Target, an Smr domain-containing protein from Bacillota (possibly a single domain of it): MKEPFVTIDLHGMRQDEAIKIIDKAIAAADATTYQIRLIHGYNRGTSLRTMIYDWYRYESKIKRIIPGDNPGITILVMRELYGT

Starting binder, an antibody Fv with heavy and light variable domains: VH: QVQLVQSGAEVKKPGASVKVSCKASGYTSTENYVNWMRQAPGQGLEWMGWIYAATRKTTYADKFQGRVTFTLDTSISTAYMELSRLRSDDTAVYYCARVDLTQTGLHGEKWGQGTLVTVSS VL: DVVMTQSPLSLPVTLGQPASISCRSSQSLVDSKGANQLHWYLQKPGQSPQLLIYLVSFREWGVPDRFSGSGSGTDFTLKISRVEAEDVGVYYCMQGLESPFTFGQGTKLEIK

This is the structural model for those sequences.
């Protein structure tokens, strides 16, 4: 994957479907991947947002999980912009 | 959308301190880094360090360790750089540059307009 | 500190012609994940610097596609396919691998 900022639309997905897609995106992340941006919405997305935090908290490829600039977005920070 | 406005030019004597402010306008999040750079007249750019707003953790370039302090006032969305024990070779334009990790479609740095600090006897 | 060396330092270019700027680092810029921590900035006359290209080849938002970057390890190149009047200014390469992050000396691009 050669995109520094990857966006994934999870709207309307069940948690098990979302996990498969997120896992695939994490596995595909390469040296230049800064973020995986997860669009989940906020009407149904509170369960997806909670799942993302709970399920991916300890994933070794993820530096941290932060909220987006929109309550329907959660960001997986895969690397810092500078340094190692 | 986010703009960085720095404090005005300053003239200082050797041995004094200077505090430069950098105010972000528009949407602000604590998921950002504020870099500080300087540029002496007619010279290139020099990185001084950065502060991560969410934790206030600072990293200073070794050259400035012990003389520079980065701080934040989140209530007014403002970052500060204070440089002490000024000497004539500290004369430069000082820049802040902010990287916001939450912005969709804006992935780079935003720079302030620069603040000229002149140190002369 | 990592030393960044640019060439040329002065680059007069005819409008509409290509331009190329070289940047060499005193050590490899490959980080632990395999990415090269090399970035390009432009400082237009009277303005603050602006990021053009990050991680060798990715253009920042709003940067025209006539700008491209390449290279690896210690040798890097910025290319402008067709120089426009708005491209005038000083170009800097910058390494983001090791603190202190360091810039090249700058390449002043002018229309001749």
């Amino acid at each position: 994957m050669k995109e520094p900022f990857v966006t994934i639309d999870l709207h309307g997905m069940r948690q098990d479907e979302a996990i498969k897609i997120i896992d695939k995106a994490i596995a595909a992340a390469d040296a230049t991947t800064y973020q995986i941006r997860l669009i989940h919405g906020y009407n149904r997305g509170t369960s997806l947002r909670t799942m993302i935090y709970d399920w991916y908290r300890y994933e070794s490829k993820i530096k941290r999980i932060i909220p987006g600039d929109n309550p329907g977005i959660t960001i997986l920070v895969m690397r810092e912009l500078y340094g190692t | 959308q986010v703009q960085l406005v720095q404090s005005g030019a300053e003239v200082k004597k050797p041995g004094a301190s200077v505090k430069v402010s950098c105010k972000a306008s528009g949407y602000t999040s604590t998921e950002n880094y504020v870099n500080w750079m300087r540029q002496a007249p007619g010279q290139g750019l020099e990185w001084m360090g950065w502060i991560y707003a969410a934790t206030r953790k600072t990293t200073y370039a070794d050259k400035f360790q012990g003389r520079v302090t980065f701080t934040l006032d989140t209530s007014i969305s403002t970052a500060y750089m204070e440089l002490s024990r000024l000497r004539s070779d500290d004369t430069a334009v000082y820049y802040c540059a902010r990287v916001d990790l939450t912005q969709t479609g804006l992935h780079g740095e935003k720079w302030g307009q620069g603040t000229l600090v002149t140190v002369s006897s | 500190d990592v030393v960044m060396t640019q060439s040329p330092l002065s680059l007069p270019v005819t409008l509409g012609q290509p331009a190329s700027i070289s940047c060499r680092s005193s050590q490899s810029l490959v980080d632990s994940k395999g990415a090269n921590q090399l970035h390009w900035y432009l400082q237009k006359p009277g303005q603050s610097p602006q990021l053009l290209i990050y991680l060798v080849s990715f253009r920042e938002w709003g940067v025209p596609d006539r700008f491209s970057g390449s290279g690896s390890g210690t040798d890097f190149t910025l290319k402008i396919s067709r120089v426009e009047a708005e491209d005038v200014g000083v170009y800097y390469c910058m390494q983001g691998l090791e603190s202190p992050f360091t810039f090249g000396q700058g390449t002043k691009l002018e229309i001749k």

The site has three parts. A face of strands presents Thr7, Gln35, Arg37, Arg64, Ile66, Ile73 and Ile75, with Gly68 and Asp69 in an adjoining loop. A second patch brings together Pro4, Phe5 and the loop from Ala31 to Tyr34. The third part is the C-terminal tail, from Arg79 to Thr84.

Binder residues are labelled heavy-chain or light-chain, and unlabelled residues belong to the target. Numbering is sequential along each chain and follows no antibody scheme. All structures and outcomes are computed, not measured, and may be mistaken. Each candidate is built on and compared with the best design so far, called the reference.

Were the starting binder to take on light-chain Lys33Trp/Phe101Val, the predicted result would be a large loss of binding. In the reference, light-chain Lys33 lies against Ala31 and Arg79, near the like charge of Lys63, and light-chain Phe101 rests on Tyr82. Tryptophan removes the charge but adds bulk, while valine gives up an aromatic ring beside the tail. The candidate has no dependable modelled pose, and either swap could be responsible.

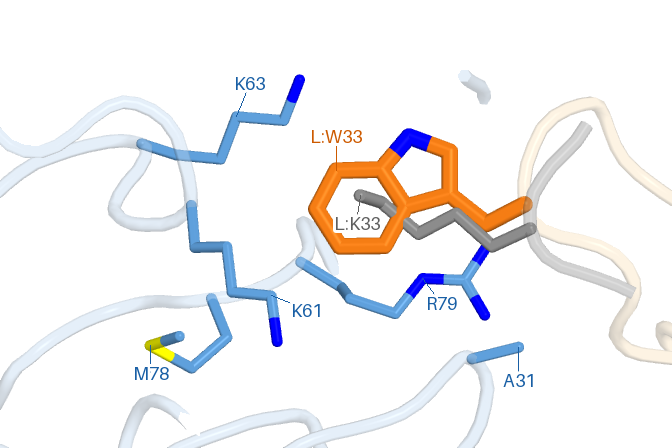
Light-chain Lys33Trp, with the old side chain in gray, the new one in orange, and target residues including Ala31, Lys63 and Arg79 in blue. Throughout, dashed lines are the polar contacts of just the one model drawn; some don't hold up in repeat predictions, and the text doesn't count them.

Heavy-chain Tyr33Val with light-chain Gly96Val yields a binder expected to grip the target less firmly than the reference. Both original residues hold the tail: the tyrosine hydrogen-bonds to Glu80, and the glycine makes a backbone-to-backbone bond with Gly83. Valine cannot replace the hydroxyl and may crowd the close backbone approach, though the new pose is too uncertain to show this.

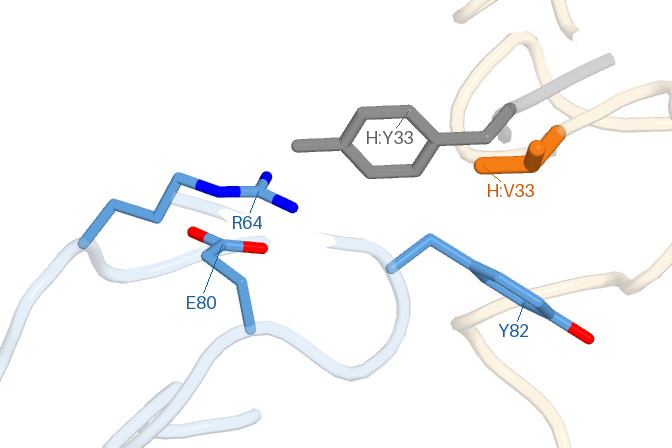
Heavy-chain Tyr33Val beside target Arg64, Glu80 and Tyr82.

The candidate combining heavy-chain Leu101Glu and light-chain Leu97His is predicted to be affinity-lowering. The glutamate keeps a backbone bond to Gln35 and gains a hydrogen bond to Tyr34 and a salt bridge with Arg64. However, it gives up the leucine's packing against Leu81 and sits near the negative Glu80, costs that may outweigh the new bonds. The histidine only grazes Gly83.

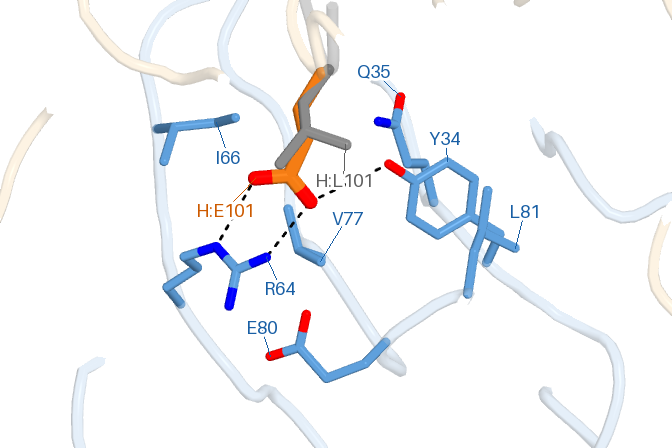
Heavy-chain Leu101Glu among target Tyr34, Gln35, Arg64, Glu80 and Leu81.

The binder bearing heavy-chain Leu106Gly and light-chain Gly34Ser is modelled as sticking to the target better than the reference, and both swaps are carried forward. Their own contacts explain little. The leucine has no steady partner and its replacement just brushes Phe5, while light-chain position 34 skims Ala31 before and after. The benefit may be indirect, through a resettling of the loops: heavy-chain Glu31, Asn35 and Tyr52 gain packing against Pro67, Tyr82 and Arg64 respectively, and light-chain Lys33 is no longer close to Lys63.

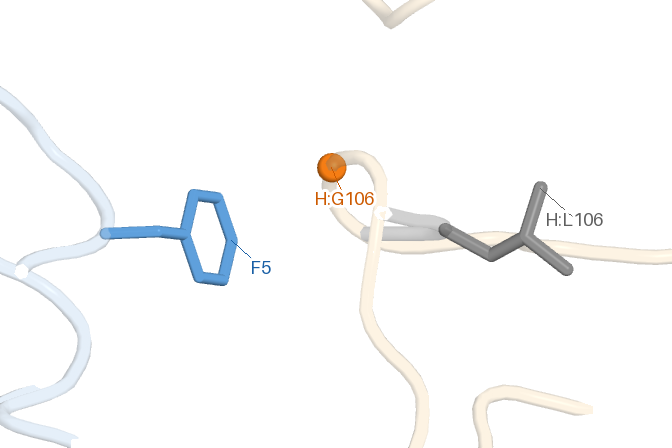
Heavy-chain Leu106Gly near target Phe5, with the old binder laid onto the new pose.

The computed outcome of light-chain Tyr54Phe/Leu55Val/Phe101Lys is a large loss of binding. The pose shifts, and the ring at light-chain position 54 moves from Pro4 and Tyr34 to Phe5. The shorter valine loses the leucine's hold on Thr32 and Tyr34. The lysine still meets Tyr82 but no longer Gly83. Poorer nonpolar coverage of two parts of the site is a plausible cause.

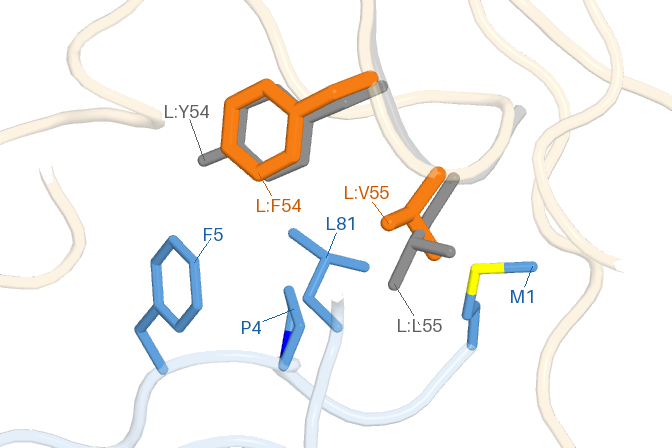
Light-chain Tyr54Phe/Leu55Val near target Pro4, Phe5 and Leu81, with the old binder laid onto the new pose.

Were the binder to take on heavy-chain Val99Ile/Thr104Phe, predicted binding would fall steeply. Isoleucine packs against Leu81 and Tyr82, where valine scarcely reaches Leu81, but phenylalanine loses most of the threonine's contact with Arg37. Heavy-chain Asn35 also leaves Tyr82, and light-chain His39 loses its bond to the Leu81 backbone. Added bulk near the tail may displace existing contacts.

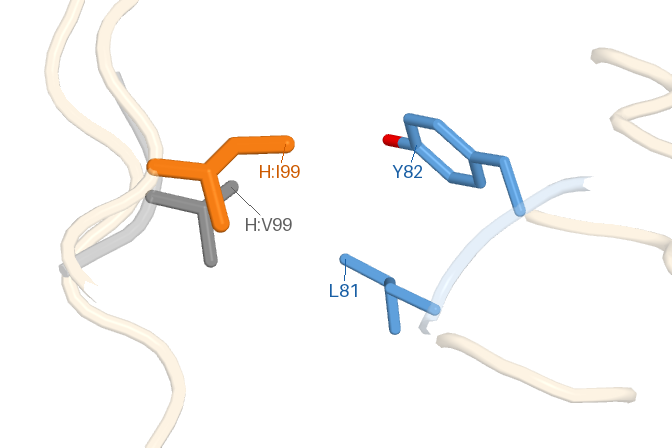
Heavy-chain Val99Ile beside target Leu81 and Tyr82.

Heavy-chain Thr102Tyr with light-chain Ala35Asp yields a binder computed to grip far less firmly than the reference. The threonine bonds to Arg37 through its backbone and fits against Gly68 and Asp69, and the alanine sits on Ala31. Such close fits probably leave little room for a large ring or a carboxylate, but no reliable pose emerges to confirm it.

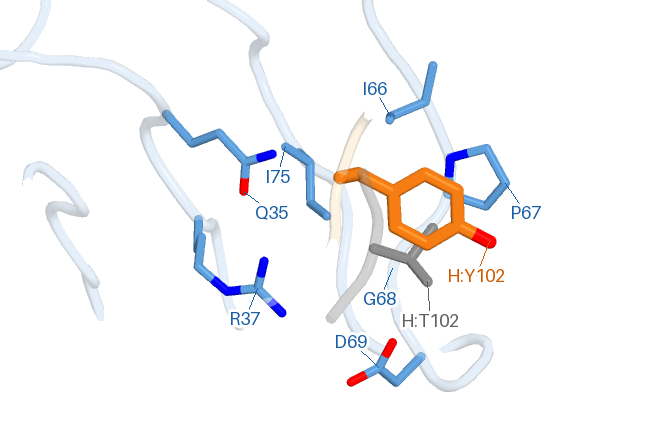
Heavy-chain Thr102Tyr among target Arg37, Gly68, Asp69 and Ile75.

The pairing of heavy-chain Asn35Thr and light-chain Phe58Tyr is predicted to be strongly affinity-lowering. The tyrosine keeps the phenylalanine's contacts with Pro4 and Thr32, reaches Met1 and adds a hydrogen bond to Thr32. The threonine, though, nearly loses the asparagine's contact with Tyr82. Light-chain Gln37 also drops its bond to the Gly83 backbone, and light-chain His39 comes off Leu81. Gains at the edge apparently do not repay a looser hold on the tail.

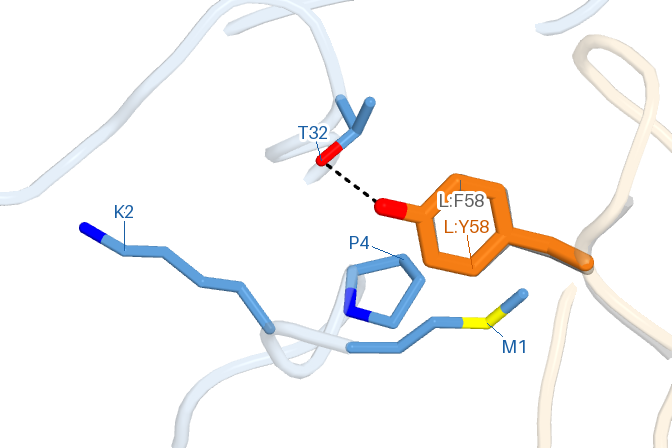
Light-chain Phe58Tyr beside target Met1, Pro4 and Thr32.

The binder bearing heavy-chain Leu101Ser/Thr102Met is expected to stick much worse than the reference. The original pair fastens CDR-H3 to the strand face, with backbone bonds to Gln35 and Arg37 and packing against Ile66, Gly68 and Asp69. Serine offers less nonpolar surface, and methionine replaces a compact branched side chain with a long flexible one. Either could unseat the loop, although the candidate cannot be placed with confidence.

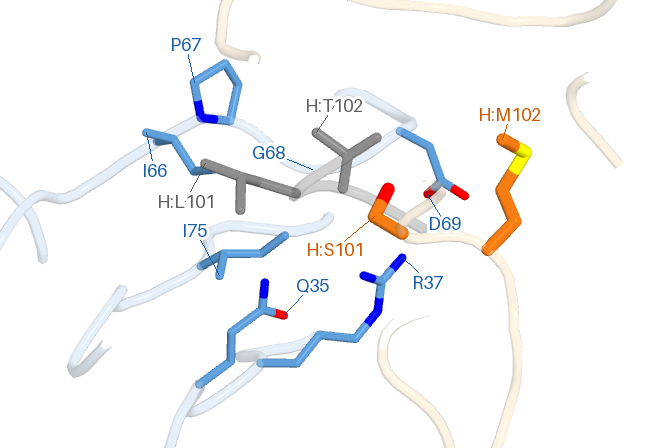
Heavy-chain Leu101Ser/Thr102Met laid onto the earlier pose, near target Gln35, Arg37, Ile66 and Asp69.

The predicted outcome of heavy-chain Glu109Ile with light-chain Gly96Tyr is a severe loss of binding. In the reference, the glutamate hydrogen-bonds to Tyr82 and the glycine pairs with the Gly83 backbone. Isoleucine has no side-chain acceptor, and tyrosine, like valine earlier, may be too large for the glycine's place. The new geometry remains unresolved.

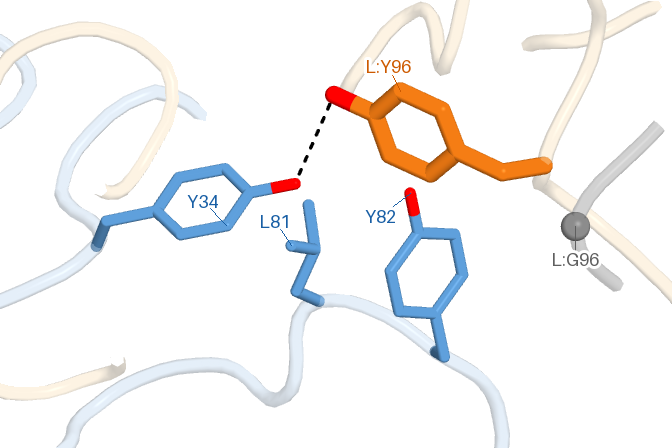
Light-chain Gly96Tyr beside target Tyr34, Leu81 and Tyr82.

Were the binder to take on heavy-chain Thr102Ser/His107Asp and light-chain Lys33Asn, the modelled result would be much weaker binding. Serine lacks the methyl group of the threonine that fits against Gly68 and Asp69. Aspartate brings a negative charge to where histidine lies among Phe5, Tyr34 and Leu81, a largely nonpolar setting. Asparagine may be too short to copy the lysine's contacts with Ala31 and the Met78 backbone. Without a trustworthy pose, these explanations stay tentative.

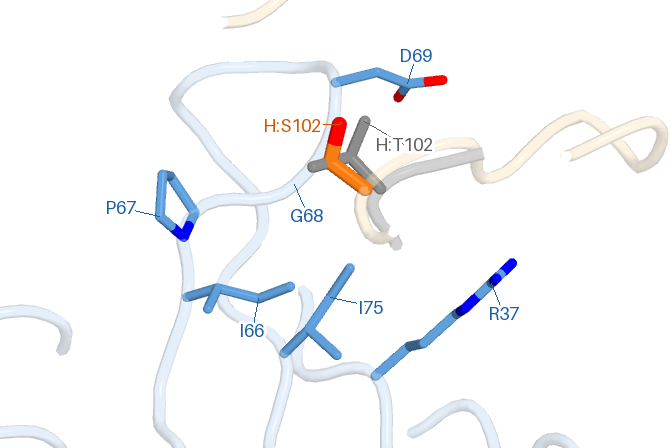
Heavy-chain Thr102Ser among target Arg37, Gly68, Asp69 and Ile75.

Heavy-chain Gln103Ser/His107Ser with light-chain Leu97Asn yields a binder predicted to grip more firmly, and it becomes the reference. Heavy-chain Ser103 makes a backbone bond to Arg37, which the glutamine only brushes. The other two new residues have no steady partners, so the histidine's packing appears dispensable here. As the pose shifts, heavy-chain Glu31 forms a salt bridge with Arg64, heavy-chain Asn35 hydrogen-bonds to Tyr82, and heavy-chain Leu101 moves from Ile66 to Leu81. Small neutral side chains may let CDR-H3 settle better, though no single swap can be credited.

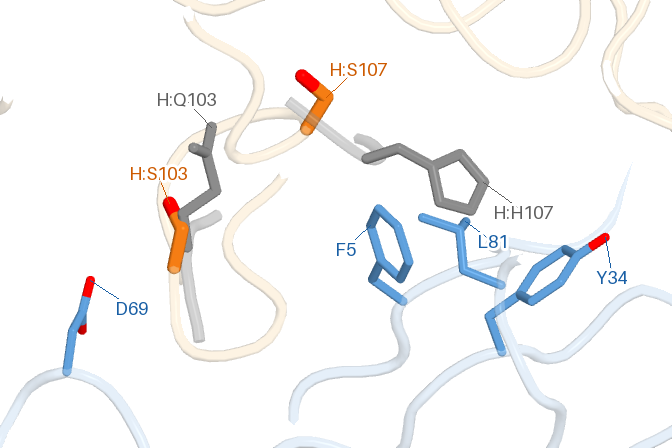
Heavy-chain Gln103Ser/His107Ser with target Phe5, Tyr34, Asp69 and Leu81.

The candidate carrying heavy-chain Thr104Trp and light-chain Val56Asn is computed to be affinity-enhancing and takes over as the reference. Tryptophan gives up the threonine's backbone bonds to Arg37 and Asp69, but still packs against Arg37 and Ile73, still hydrogen-bonds to Asp69, and now reaches Thr7. The asparagine loses the valine's contact with Met1. The pose shifts again, and heavy-chain Leu101 gains a backbone bond to Arg37. An indole may suit this spot because it combines a broad face with a hydrogen-bond donor. The phenylalanine tried earlier lacks that donor, though it also comes with a different companion swap and reference.

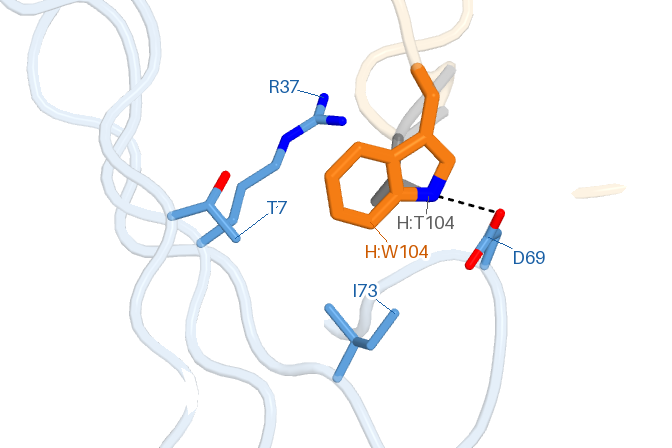
Heavy-chain Thr104Trp with target Thr7, Arg37, Asp69 and Ile73.

The binder bearing heavy-chain Leu101Asn/Trp104Arg and light-chain Asn97Ser is predicted to stick far worse than the reference. Heavy-chain position 101 loses its backbone bonds to Gln35 and Arg37 and its packing against Ile66, leaving only glancing contacts. The arginine keeps none of the tryptophan's partners, perhaps because Arg37 repels it. The serine gives up only faint contact with Gly83 and Thr84, so the heavy-chain swaps are the likelier cause.

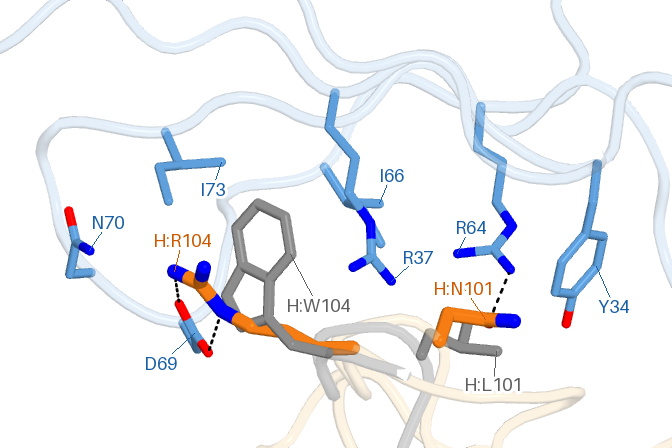
Heavy-chain Leu101Asn/Trp104Arg near target Arg37, Ile66, Asp69 and Ile73.

The expected outcome of heavy-chain Asn35Met with light-chain Lys33Tyr/Asn36Arg is a large loss of binding. Methionine lies against Tyr82 but loses the asparagine's hydrogen bond to it. The new tyrosine reaches Lys63 and Arg79 from a position that has no steady contact in the reference, while the arginine loses a slight touch on Arg79. The missing bond or the charge near Arg79 may matter, but several contacts are gained elsewhere, and the size of the loss is not well explained.

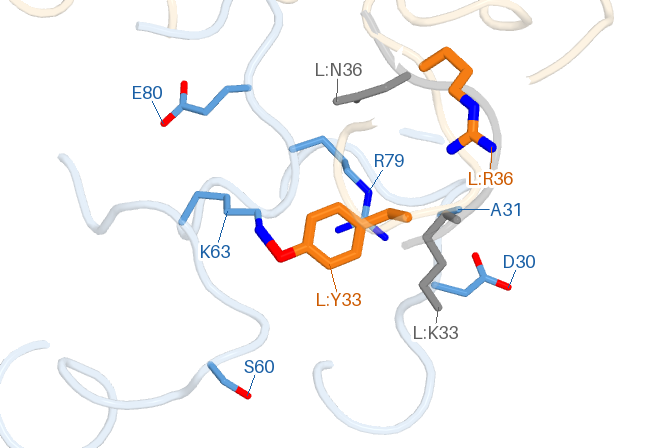
Light-chain Lys33Tyr/Asn36Arg near target Ala31, Lys63 and Arg79.

Were the binder to take on light-chain Ser57Met/Phe58Val, predicted binding would stay about the same, so the reference is retained. Methionine trades the serine's faint contact with Met1 for an equally faint one with Thr32. Valine keeps Pro4 but loses the ring's contacts with Thr32 and Tyr34, which suggests that this edge of the interface tolerates a smaller nonpolar residue.

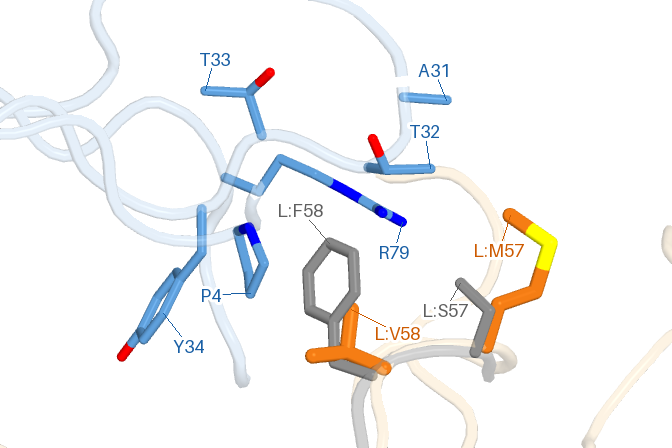
Light-chain Ser57Met/Phe58Val near target Pro4, Thr32 and Tyr34.

The best design overall carries heavy-chain Gln103Ser/Thr104Trp/Leu106Gly/His107Ser and light-chain Gly34Ser/Val56Asn/Leu97Asn. It is predicted to bind far better than the starting design, and its interface is modelled with confidence.

Its sequence: VH: QVQLVQSGAEVKKPGASVKVSCKASGYTSTENYVNWMRQAPGQGLEWMGWIYAATRKTTYADKFQGRVTFTLDTSISTAYMELSRLRSDDTAVYYCARVDLTSWGGSGEKWGQGTLVTVSS VL: DVVMTQSPLSLPVTLGQPASISCRSSQSLVDSKSANQLHWYLQKPGQSPQLLIYLNSFREWGVPDRFSGSGSGTDFTLKISRVEAEDVGVYYCMQGNESPFTFGQGTKLEIK

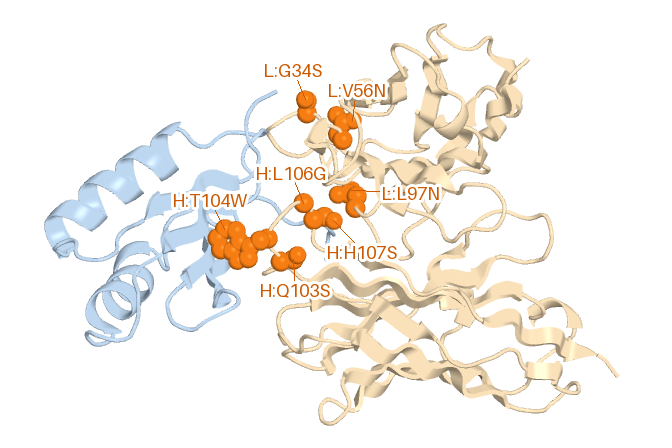
The whole final complex, with the target in pale blue, the binder in pale orange, and side chains that differ from the start as orange spheres.

On the strand face, the predictions favor a CDR-H3 that bonds to Gln35 and Arg37 through its backbone and covers the surrounding surface with its side chains. That means a nonpolar leucine at heavy-chain 101 against Ile66, a compact threonine at heavy-chain 102 against Gly68, Asp69 and Ile75, and a tryptophan at heavy-chain 104 across Thr7, Arg37 and Ile73. Small neutral residues at heavy-chain 103, 106 and 107 accompany this fit.

Around the tail, they favor aromatic packing combined with well-placed hydrogen bonds. Heavy-chain Tyr33 and light-chain Phe101 lie against Tyr82 while heavy-chain Asn35 bonds to it, and light-chain Gln37, His39 and Gly96 hold the tail's backbone. Nearby, light-chain Tyr54 and Leu55 cover Tyr34, with more latitude at light-chain 57 and 58.

Because every swap comes with others, rules for single positions are inferences. With that limit, the predictions favor avoiding polar replacements at heavy-chain 101, changes of shape at heavy-chain 35 and 102, positive charge at heavy-chain 104, bulk at light-chain 96 and loss of the ring at light-chain 101. They also favor leaving light-chain Lys33 alone, and passing up new contacts at the rim when these come with a looser hold on the strands or the tail.